Antibody design against a bacterial DUF4242 protein

The target was a bacterial DUF4242 domain-containing protein, possibly represented by just one of its domains. The site was a helical surface together with the loop and strand beside it.

Target sequence: MPKFLTFHCEPEKTWEKLEEAYKQLAKETTAVWIRTYYQREKGRRICEWDAPSEESIIVIFKRMCITWEEILSVEEILPMRWR

Starting antibody Fv: VH: QVQLVQSGAEVKKPGSSVKVSCKASGGTYDYYDIGWVRQAPGQGLEWVGSVFFAAEYPNYARKFQGRVTITADKSSNIAYMELTSLRFEDTAVYYCAREGDYYKGSRSSGGFYAFAVWGQGTTVTVSS VL: QSALTQPPSASGSPGQSVTISCTGTYNDDNHFHGVSWYQQHAGKVPKLMIFEDSKRPSGVPDRFSGSKSGNTASLTVSGLQAEDEADYYCSSPINPNGGRVFGGGTKLTVL

Predicted structure:
Amino acid sequence: MPKFLTFHCEPEKTWEKLEEAYKQLAKETTAVWIRTYYQREKGRRICEWDAPSEESIIVIFKRMCITWEEILSVEEILPMRWR
Amino acid sequence: QVQLVQSGAEVKKPGSSVKVSCKASGGTYDYYDIGWVRQAPGQGLEWVGSVFFAAEYPNYARKFQGRVTITADKSSNIAYMELTSLRFEDTAVYYCAREGDYYKGSRSSGGFYAFAVWGQGTTVTVSS
Amino acid sequence: QSALTQPPSASGSPGQSVTISCTGTYNDDNHFHGVSWYQQHAGKVPKLMIFEDSKRPSGVPDRFSGSKSGNTASLTVSGLQAEDEADYYCSSPINPNGGRVFGGGTKLTVL
Repeated sequence: MPKFLTFHCEPEKTWEKLEEAYKQLAKETTAVWIRTYYQREKGRRICEWDAPSEESIIVIFKRMCITWEEILSVEEILPMRWR
Repeated sequence: QVQLVQSGAEVKKPGSSVKVSCKASGGTYDYYDIGWVRQAPGQGLEWVGSVFFAAEYPNYARKFQGRVTITADKSSNIAYMELTSLRFEDTAVYYCAREGDYYKGSRSSGGFYAFAVWGQGTTVTVSS
Repeated sequence: QSALTQPPSASGSPGQSVTISCTGTYNDDNHFHGVSWYQQHAGKVPKLMIFEDSKRPSGVPDRFSGSKSGNTASLTVSGLQAEDEADYYCSSPINPNGGRVFGGGTKLTVL
């Protein structure tokens, strides 16, 4: 399944509001949320997804009124491959 | 330079259906909604529904659920709104409207969840 | 579904400032920053004046400003001019379904 990174900047969101959103994102099965890297001080997030397409992620965002800065299709390069 | 051009005026009888088209042209963004907003004579704006064009994924106002179908044809860049079981109170101007342009890494003339570009409107008159 | 409440009318003299309020009955501040404002002259199509609470599209004069605090958004028109006479609508996305709602509109009269 293709891998994506989604980039968000929502500095006004509290942790309580993010936690509520994460509970709903964790239930999605078509586009699967894997993890989020969160820069709390600036409200910036990088979310990792396994999904069939970029559009499948955007449908979730629009349903939940989530905004995003950028969505990148990516491949993992892991150092274990050479160890 | 996004433009939306709608189909012409319709006169319909109660109980019938109407299908309005909205052809989109121009723009540089791939991921936008086309929304349908109506305005009855002397009344305010009322959201009917939208379609996320790239995924052809619709969303409807609860009031219209079951009577409205909104579709997108990506190959022709046309969105459609079909309203069935027409009533006298469905007489209105029906606008299509598109979310604002944004470019990856920036937003220039509109943003998320705001209708930046409007079609000319299609008058639908329901009369016996 | 939540309603957005606007005063039905507002007025001011040329050069003055007028503020139009938009108050929600549903708490959806939690997930987005998306109040937009539209201007509609009689017989014309709506025009986007403010998006994402306070941002102006290119070509909208800076005498139009928007703000939001809690469940209330405001559109302020400063340096009021005759051409500002129009109907003004606020709009917001609706959680959790991703829909939209419009306020009932405010008729702004320039005296």

Every structure and binding outcome here came from computer prediction, not experiment. HC and LC mark the binder's heavy and light chain residues, numbered sequentially along each chain; unmarked residues belong to the target.

At the start, HC Y31, HC F52 and HC Y57 covered the helix bearing E54, E55, I58 and V59. HC D33 and HC E99 formed salt bridges with K62, while HC Y113 and the third LC binding loop gathered around C65.

1. Consider HC D101->E / HC S109->R, in the third HC loop: predicted affinity rose greatly. Unlike the serine, HC R109 engaged acidic E69 through a salt bridge, packing and a backbone hydrogen bond. Neither acid at HC 101 made a lasting contact, so the arginine seemed the likelier contributor, though the swaps were not separated. HC Y31 also gained hydrogen bonds. This design became the current lead.

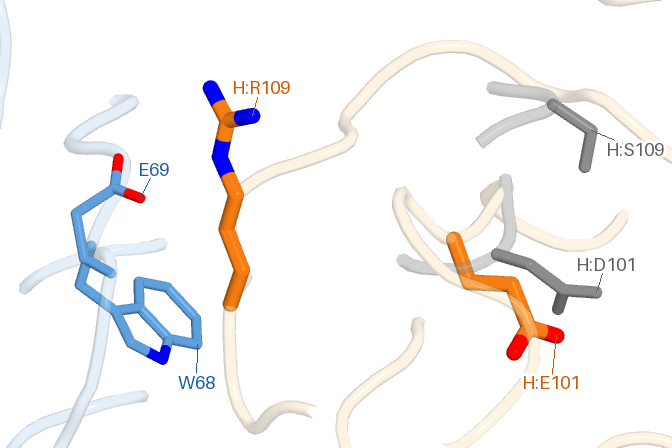
HC S109->R / HC D101->E with W68 and E69, the old binder overlaid on the new pose, with old side chains gray, new ones orange and target residues blue. In every panel, a dashed line is a polar contact in that particular model; the description keeps to bonds found in a majority of the models.

2. Given HC A55->N / HC Y57->V, in the second HC loop, the binder was expected to bind much worse. The tyrosine had rested on V59, and the shorter valine lost that hydrophobic contact. HC 55 stayed peripheral, while HC Y31 lost hydrogen bonds to E54 and K62. The current lead stood.

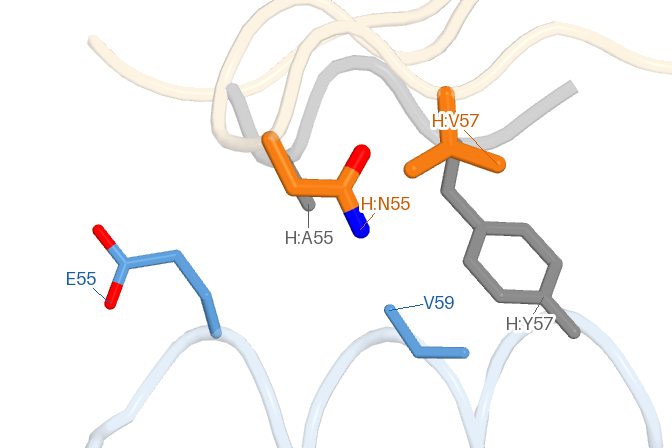
HC A55->N / HC Y57->V with E55 and V59.

3. In silico, LC D29->E / LC N97->L lowered affinity. The aspartate had sat near like-charged E20, whereas the glutamate grazed K17. LC 97 only brushed R63 in either form. These contacts did not explain the decline, and neither swap was kept.

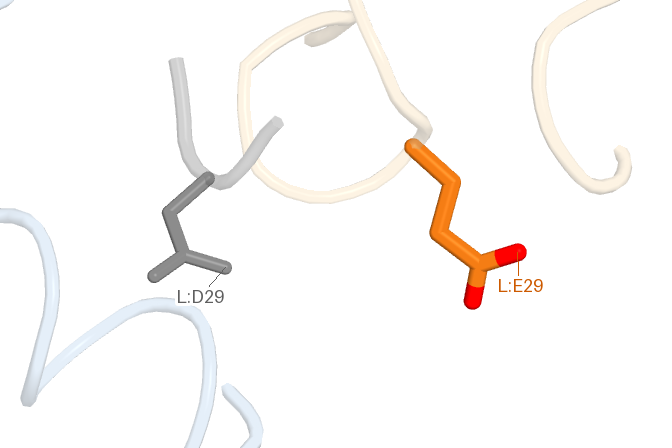
LC D29->E, with the old binder overlaid on the new pose.

4. Consider HC R107->K / HC R109->Y: modelled affinity fell far below the current lead's. Tyrosine lay against T67, W68 and E69 but lacked the arginine's salt bridge and backbone bond. HC K107 only skimmed E69 and E70. The pose moved and HC E99 lost its bridge to K62, suggesting that broader packing could not replace charge pairing.

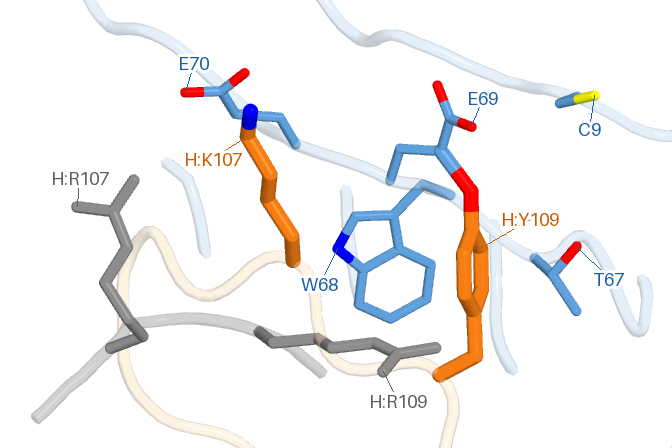
HC R109->Y / HC R107->K with T67, W68, E69 and E70, the old binder overlaid on the new pose.

5. With HC G111->Y / LC H33->Q, the binder was predicted to bind much worse. The glycine had lain close to I66, T67 and W68, and the histidine near K17 and C65. No reliable pose emerged, so crowding by the tyrosine ring remained a conjecture. Both swaps were dropped.

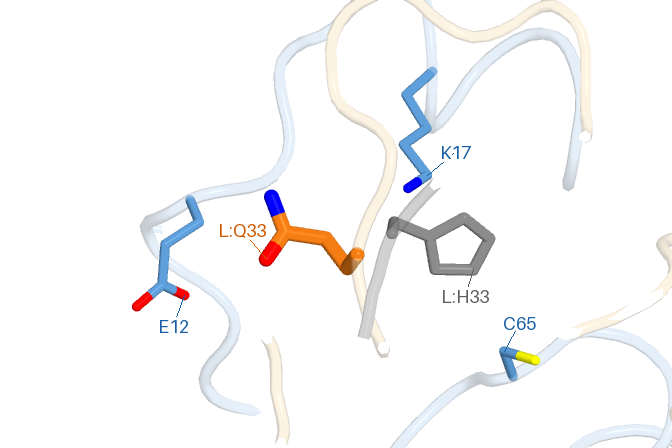
LC H33->Q with E12, K17 and C65.

6. In silico, HC F52->I / LC N95->D reduced affinity. Isoleucine still met V59 and K62 but missed I58, which the ring had covered. The LC aspartate left C65 and merely grazed R63, and HC R109 lost its backbone bond to E69. Thinner packing at either swapped position could have been responsible. The current lead remained.

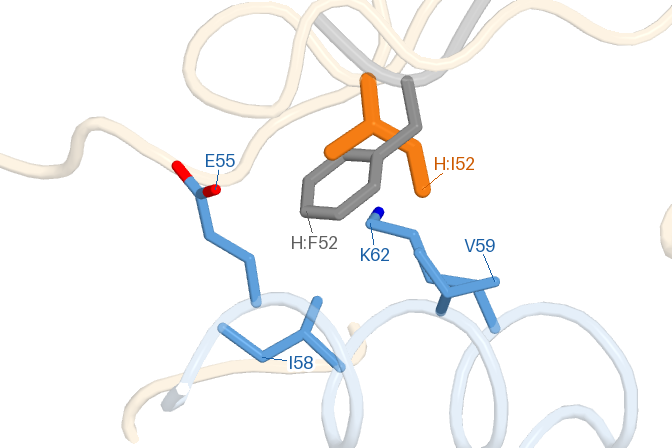
HC F52->I with E55, I58, V59 and K62.

7. Consider HC G111->L / LC N97->Y: computed affinity dropped sharply from the current lead's. The original residues had only lightly touched the target, around T67 and R63 respectively, yet the variant could not be placed reliably. Together with design 5, this suggested little room for a large side chain at HC 111, although each design also carried an LC swap.

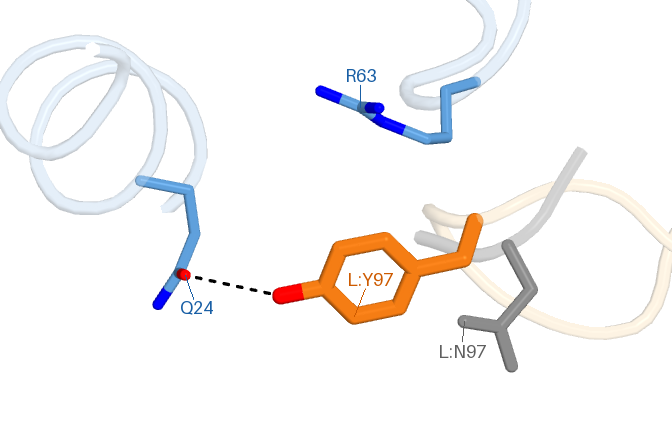
LC N97->Y with Q24 and R63.

8. Given HC R107->L / HC R109->M, the binder was expected to bind far more weakly than the current lead. HC 107 had no stable contact before or after, while methionine lost the arginine's whole hold on E69. HC Y102 and HC F112 picked up packing on W68, apparently too little to offset removing positive charge beside an acidic strand.

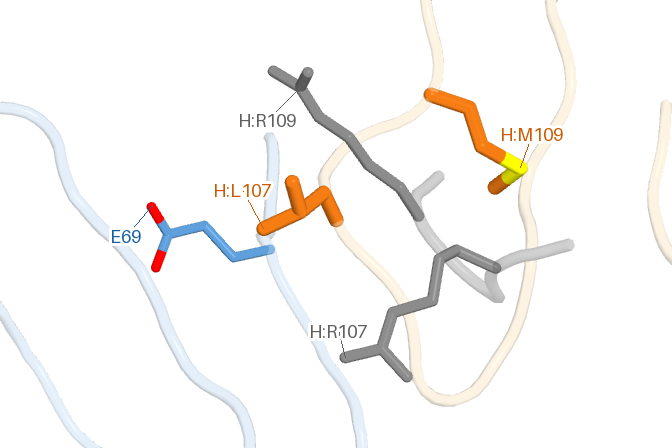
HC R109->M / HC R107->L with E69, the old binder overlaid on the new pose.

9. In silico, HC Y31->I / LC N97->D cut affinity severely. The tyrosine, in the first HC loop, had covered E54, E55 and I58 and hydrogen-bonded to E54; the asparagine had just reached R63. Losing the ring and hydroxyl was a plausible cause, but there was no dependable pose to confirm it. Neither swap survived.

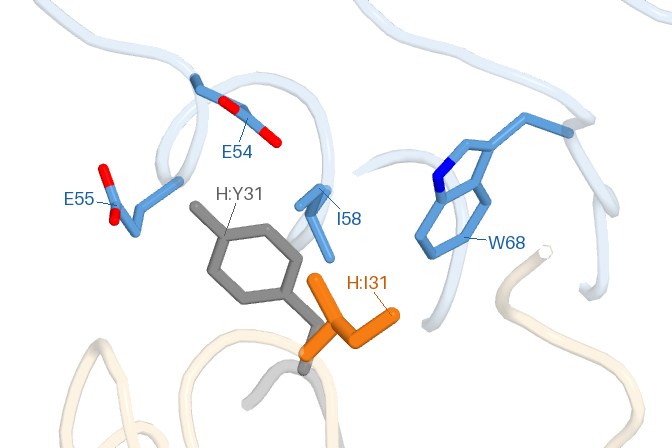
HC Y31->I with E54, E55, I58 and W68.

10. With HC Y113->R / LC H31->R, much weaker binding was predicted. The tyrosine had nestled against K62, C65 and I66 and bonded to the backbone of F61 and I66. Arginine offered only a bond to the K62 backbone, probably a poor substitute for a snug ring. LC 31 exchanged a faint contact with K17 for faint ones with E20 and Q24. The current lead held.

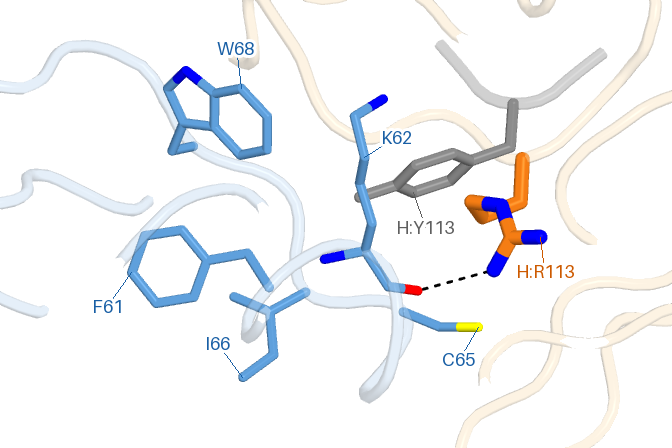
HC Y113->R with F61, K62, C65, I66 and W68.

11. Consider HC S108->H / LC N95->T: predicted affinity rose. Threonine kept C65 and added M64, perhaps helped by its methyl group, and neighbouring LC P96 settled onto Q24 and M64. Histidine gave up the serine's contacts with W68 and E70 and only brushed E69. HC R109 now packed against T67 and E69 without its earlier bonds, and LC G98 lost its backbone bond to R63. The new packing apparently outweighed these losses, and both swaps entered the current lead.

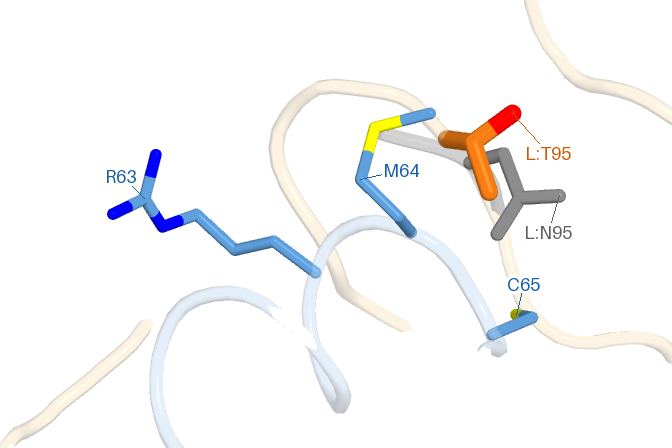
LC N95->T with R63, M64 and C65.

12. In silico, HC Y31->R / HC Y113->R greatly lowered affinity. HC R31 formed a salt bridge with E54 but abandoned the tyrosine's packing along the helix. HC R113 held only K62, and HC E99 lost its bridge to that lysine. Even a complementary charge seemed unable to repay the loss of both rings. The swaps were discarded.

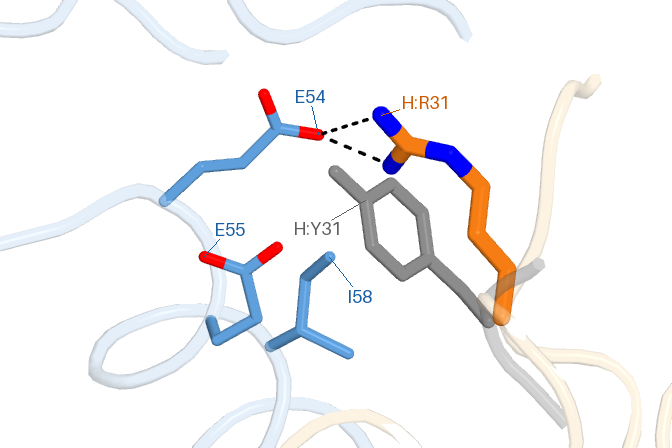
HC Y31->R with E54, E55 and I58.

13. Given HC Y31->N / HC G110->I, the binder was expected to bind much worse than the current lead. Asparagine retained the backbone bond to K62 but no longer reached E54, E55 or I58. Isoleucine preserved the glycine's backbone bond to W68 and added packing there, so the uncovered helix seemed the likelier cause.

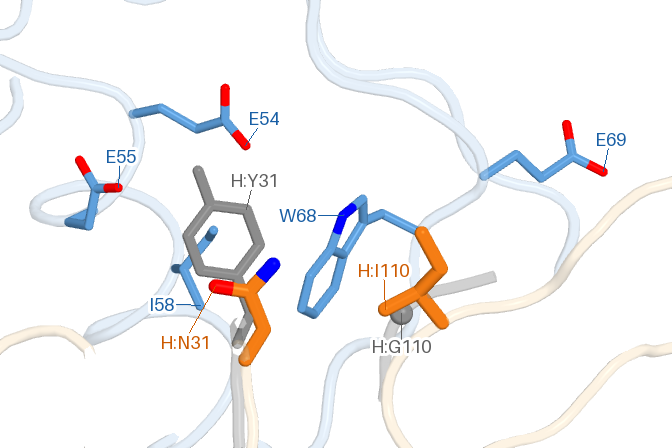
HC Y31->N / HC G110->I with E54, E55, I58, W68 and E69.

14. Consider HC Y31->W / HC R107->L: modelled affinity fell below the current lead's. Tryptophan still covered E54 and I58 but lost E55 and the hydrogen bond to E54. Leucine lost the arginine's slight contact with E69. The decline was milder than in the other HC 31 designs, consistent with a ring doing part of the job, though the partner swaps differed.

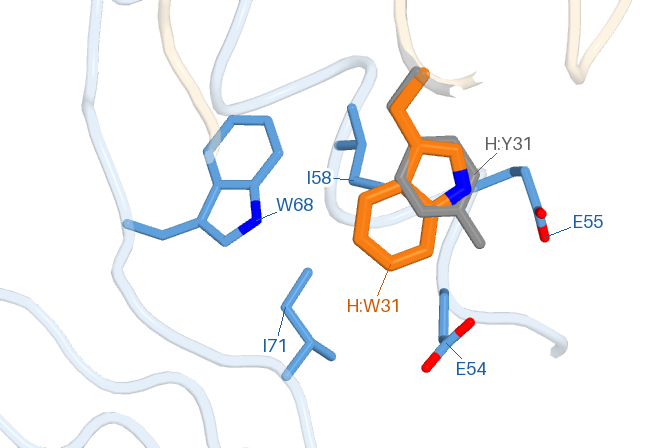
HC Y31->W with E54, E55, I58, W68 and I71.

15. In silico, HC R109->L / HC G110->K weakened binding. Leucine touched E69 but not T67, while lysine kept the backbone bond to W68 and also leaned on that residue. Moving the positive charge along the loop apparently did not replace the arginine's reach and placement. Neither swap was retained.

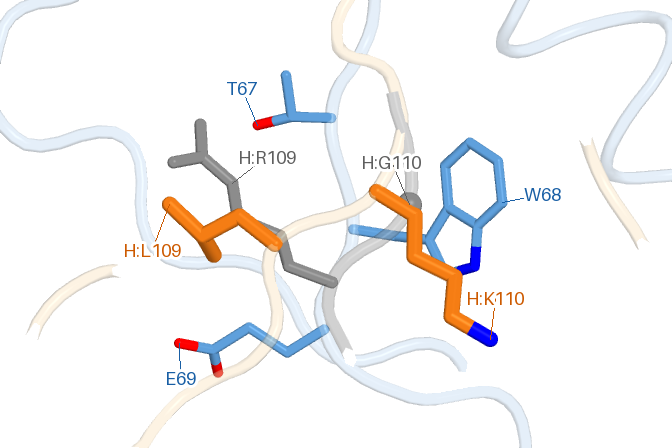
HC R109->L / HC G110->K with T67, W68 and E69.

16. With HC Y29->P / HC F52->K, binding was predicted to be far worse than the current lead's. The tyrosine had only grazed W68, but the phenylalanine had spanned E55, I58, V59 and K62. Lysine may have been repelled by K62, or proline may have bent the first HC loop; without a trustworthy pose, neither could be established.

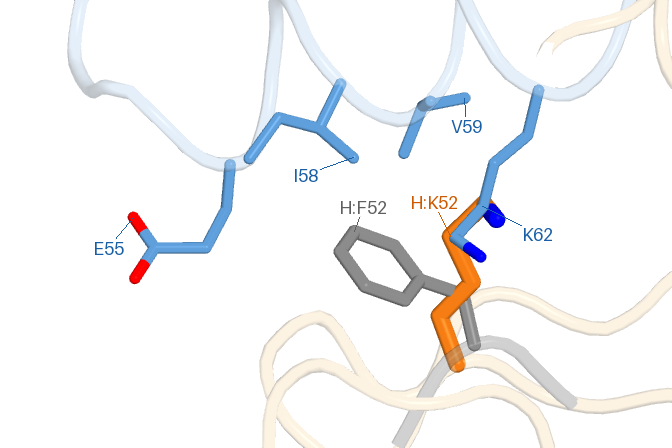
HC F52->K with E55, I58, V59 and K62, the variant overlaid on the earlier pose.

The best overall was design 11, carrying HC D101->E / HC S108->H / HC S109->R / LC N95->T. It was predicted to bind far better than the start, with moderate confidence in its modelled interface.

Final sequence: VH: QVQLVQSGAEVKKPGSSVKVSCKASGGTYDYYDIGWVRQAPGQGLEWVGSVFFAAEYPNYARKFQGRVTITADKSSNIAYMELTSLRFEDTAVYYCAREGEYYKGSRHRGGFYAFAVWGQGTTVTVSS VL: QSALTQPPSASGSPGQSVTISCTGTYNDDNHFHGVSWYQQHAGKVPKLMIFEDSKRPSGVPDRFSGSKSGNTASLTVSGLQAEDEADYYCSSPITPNGGRVFGGGTKLTVL

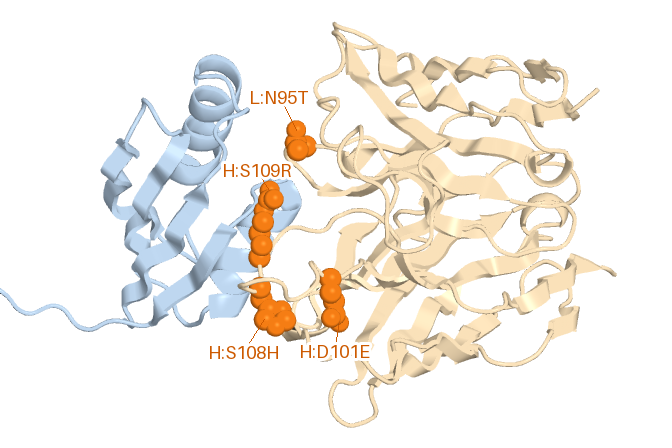
The whole final complex, with the target pale blue, the binder pale orange and side chains changed from the start as orange spheres.

The predictions favored aromatic side chains over the helix and adjoining loop: tyrosine at HC 31 for E54, E55 and I58, phenylalanine at HC 52 and tyrosine at HC 57 around V59, and tyrosine at HC 113 for packing and bonds to the target backbone. Acids at HC 33 and HC 99 paired with K62, although neither was varied. Along the strand, the favored design placed arginine at HC 109 beside E69, with glycine at HC 110 bonded to the W68 backbone. Compact LC P93, LC T95 and LC P96 covered M64 and C65.

The predictions disfavored replacing those rings, substituting an uncharged residue for HC R109, or adding bulk at HC G110 and HC G111. Because every design paired two swaps, these preferences for single positions remained inferences.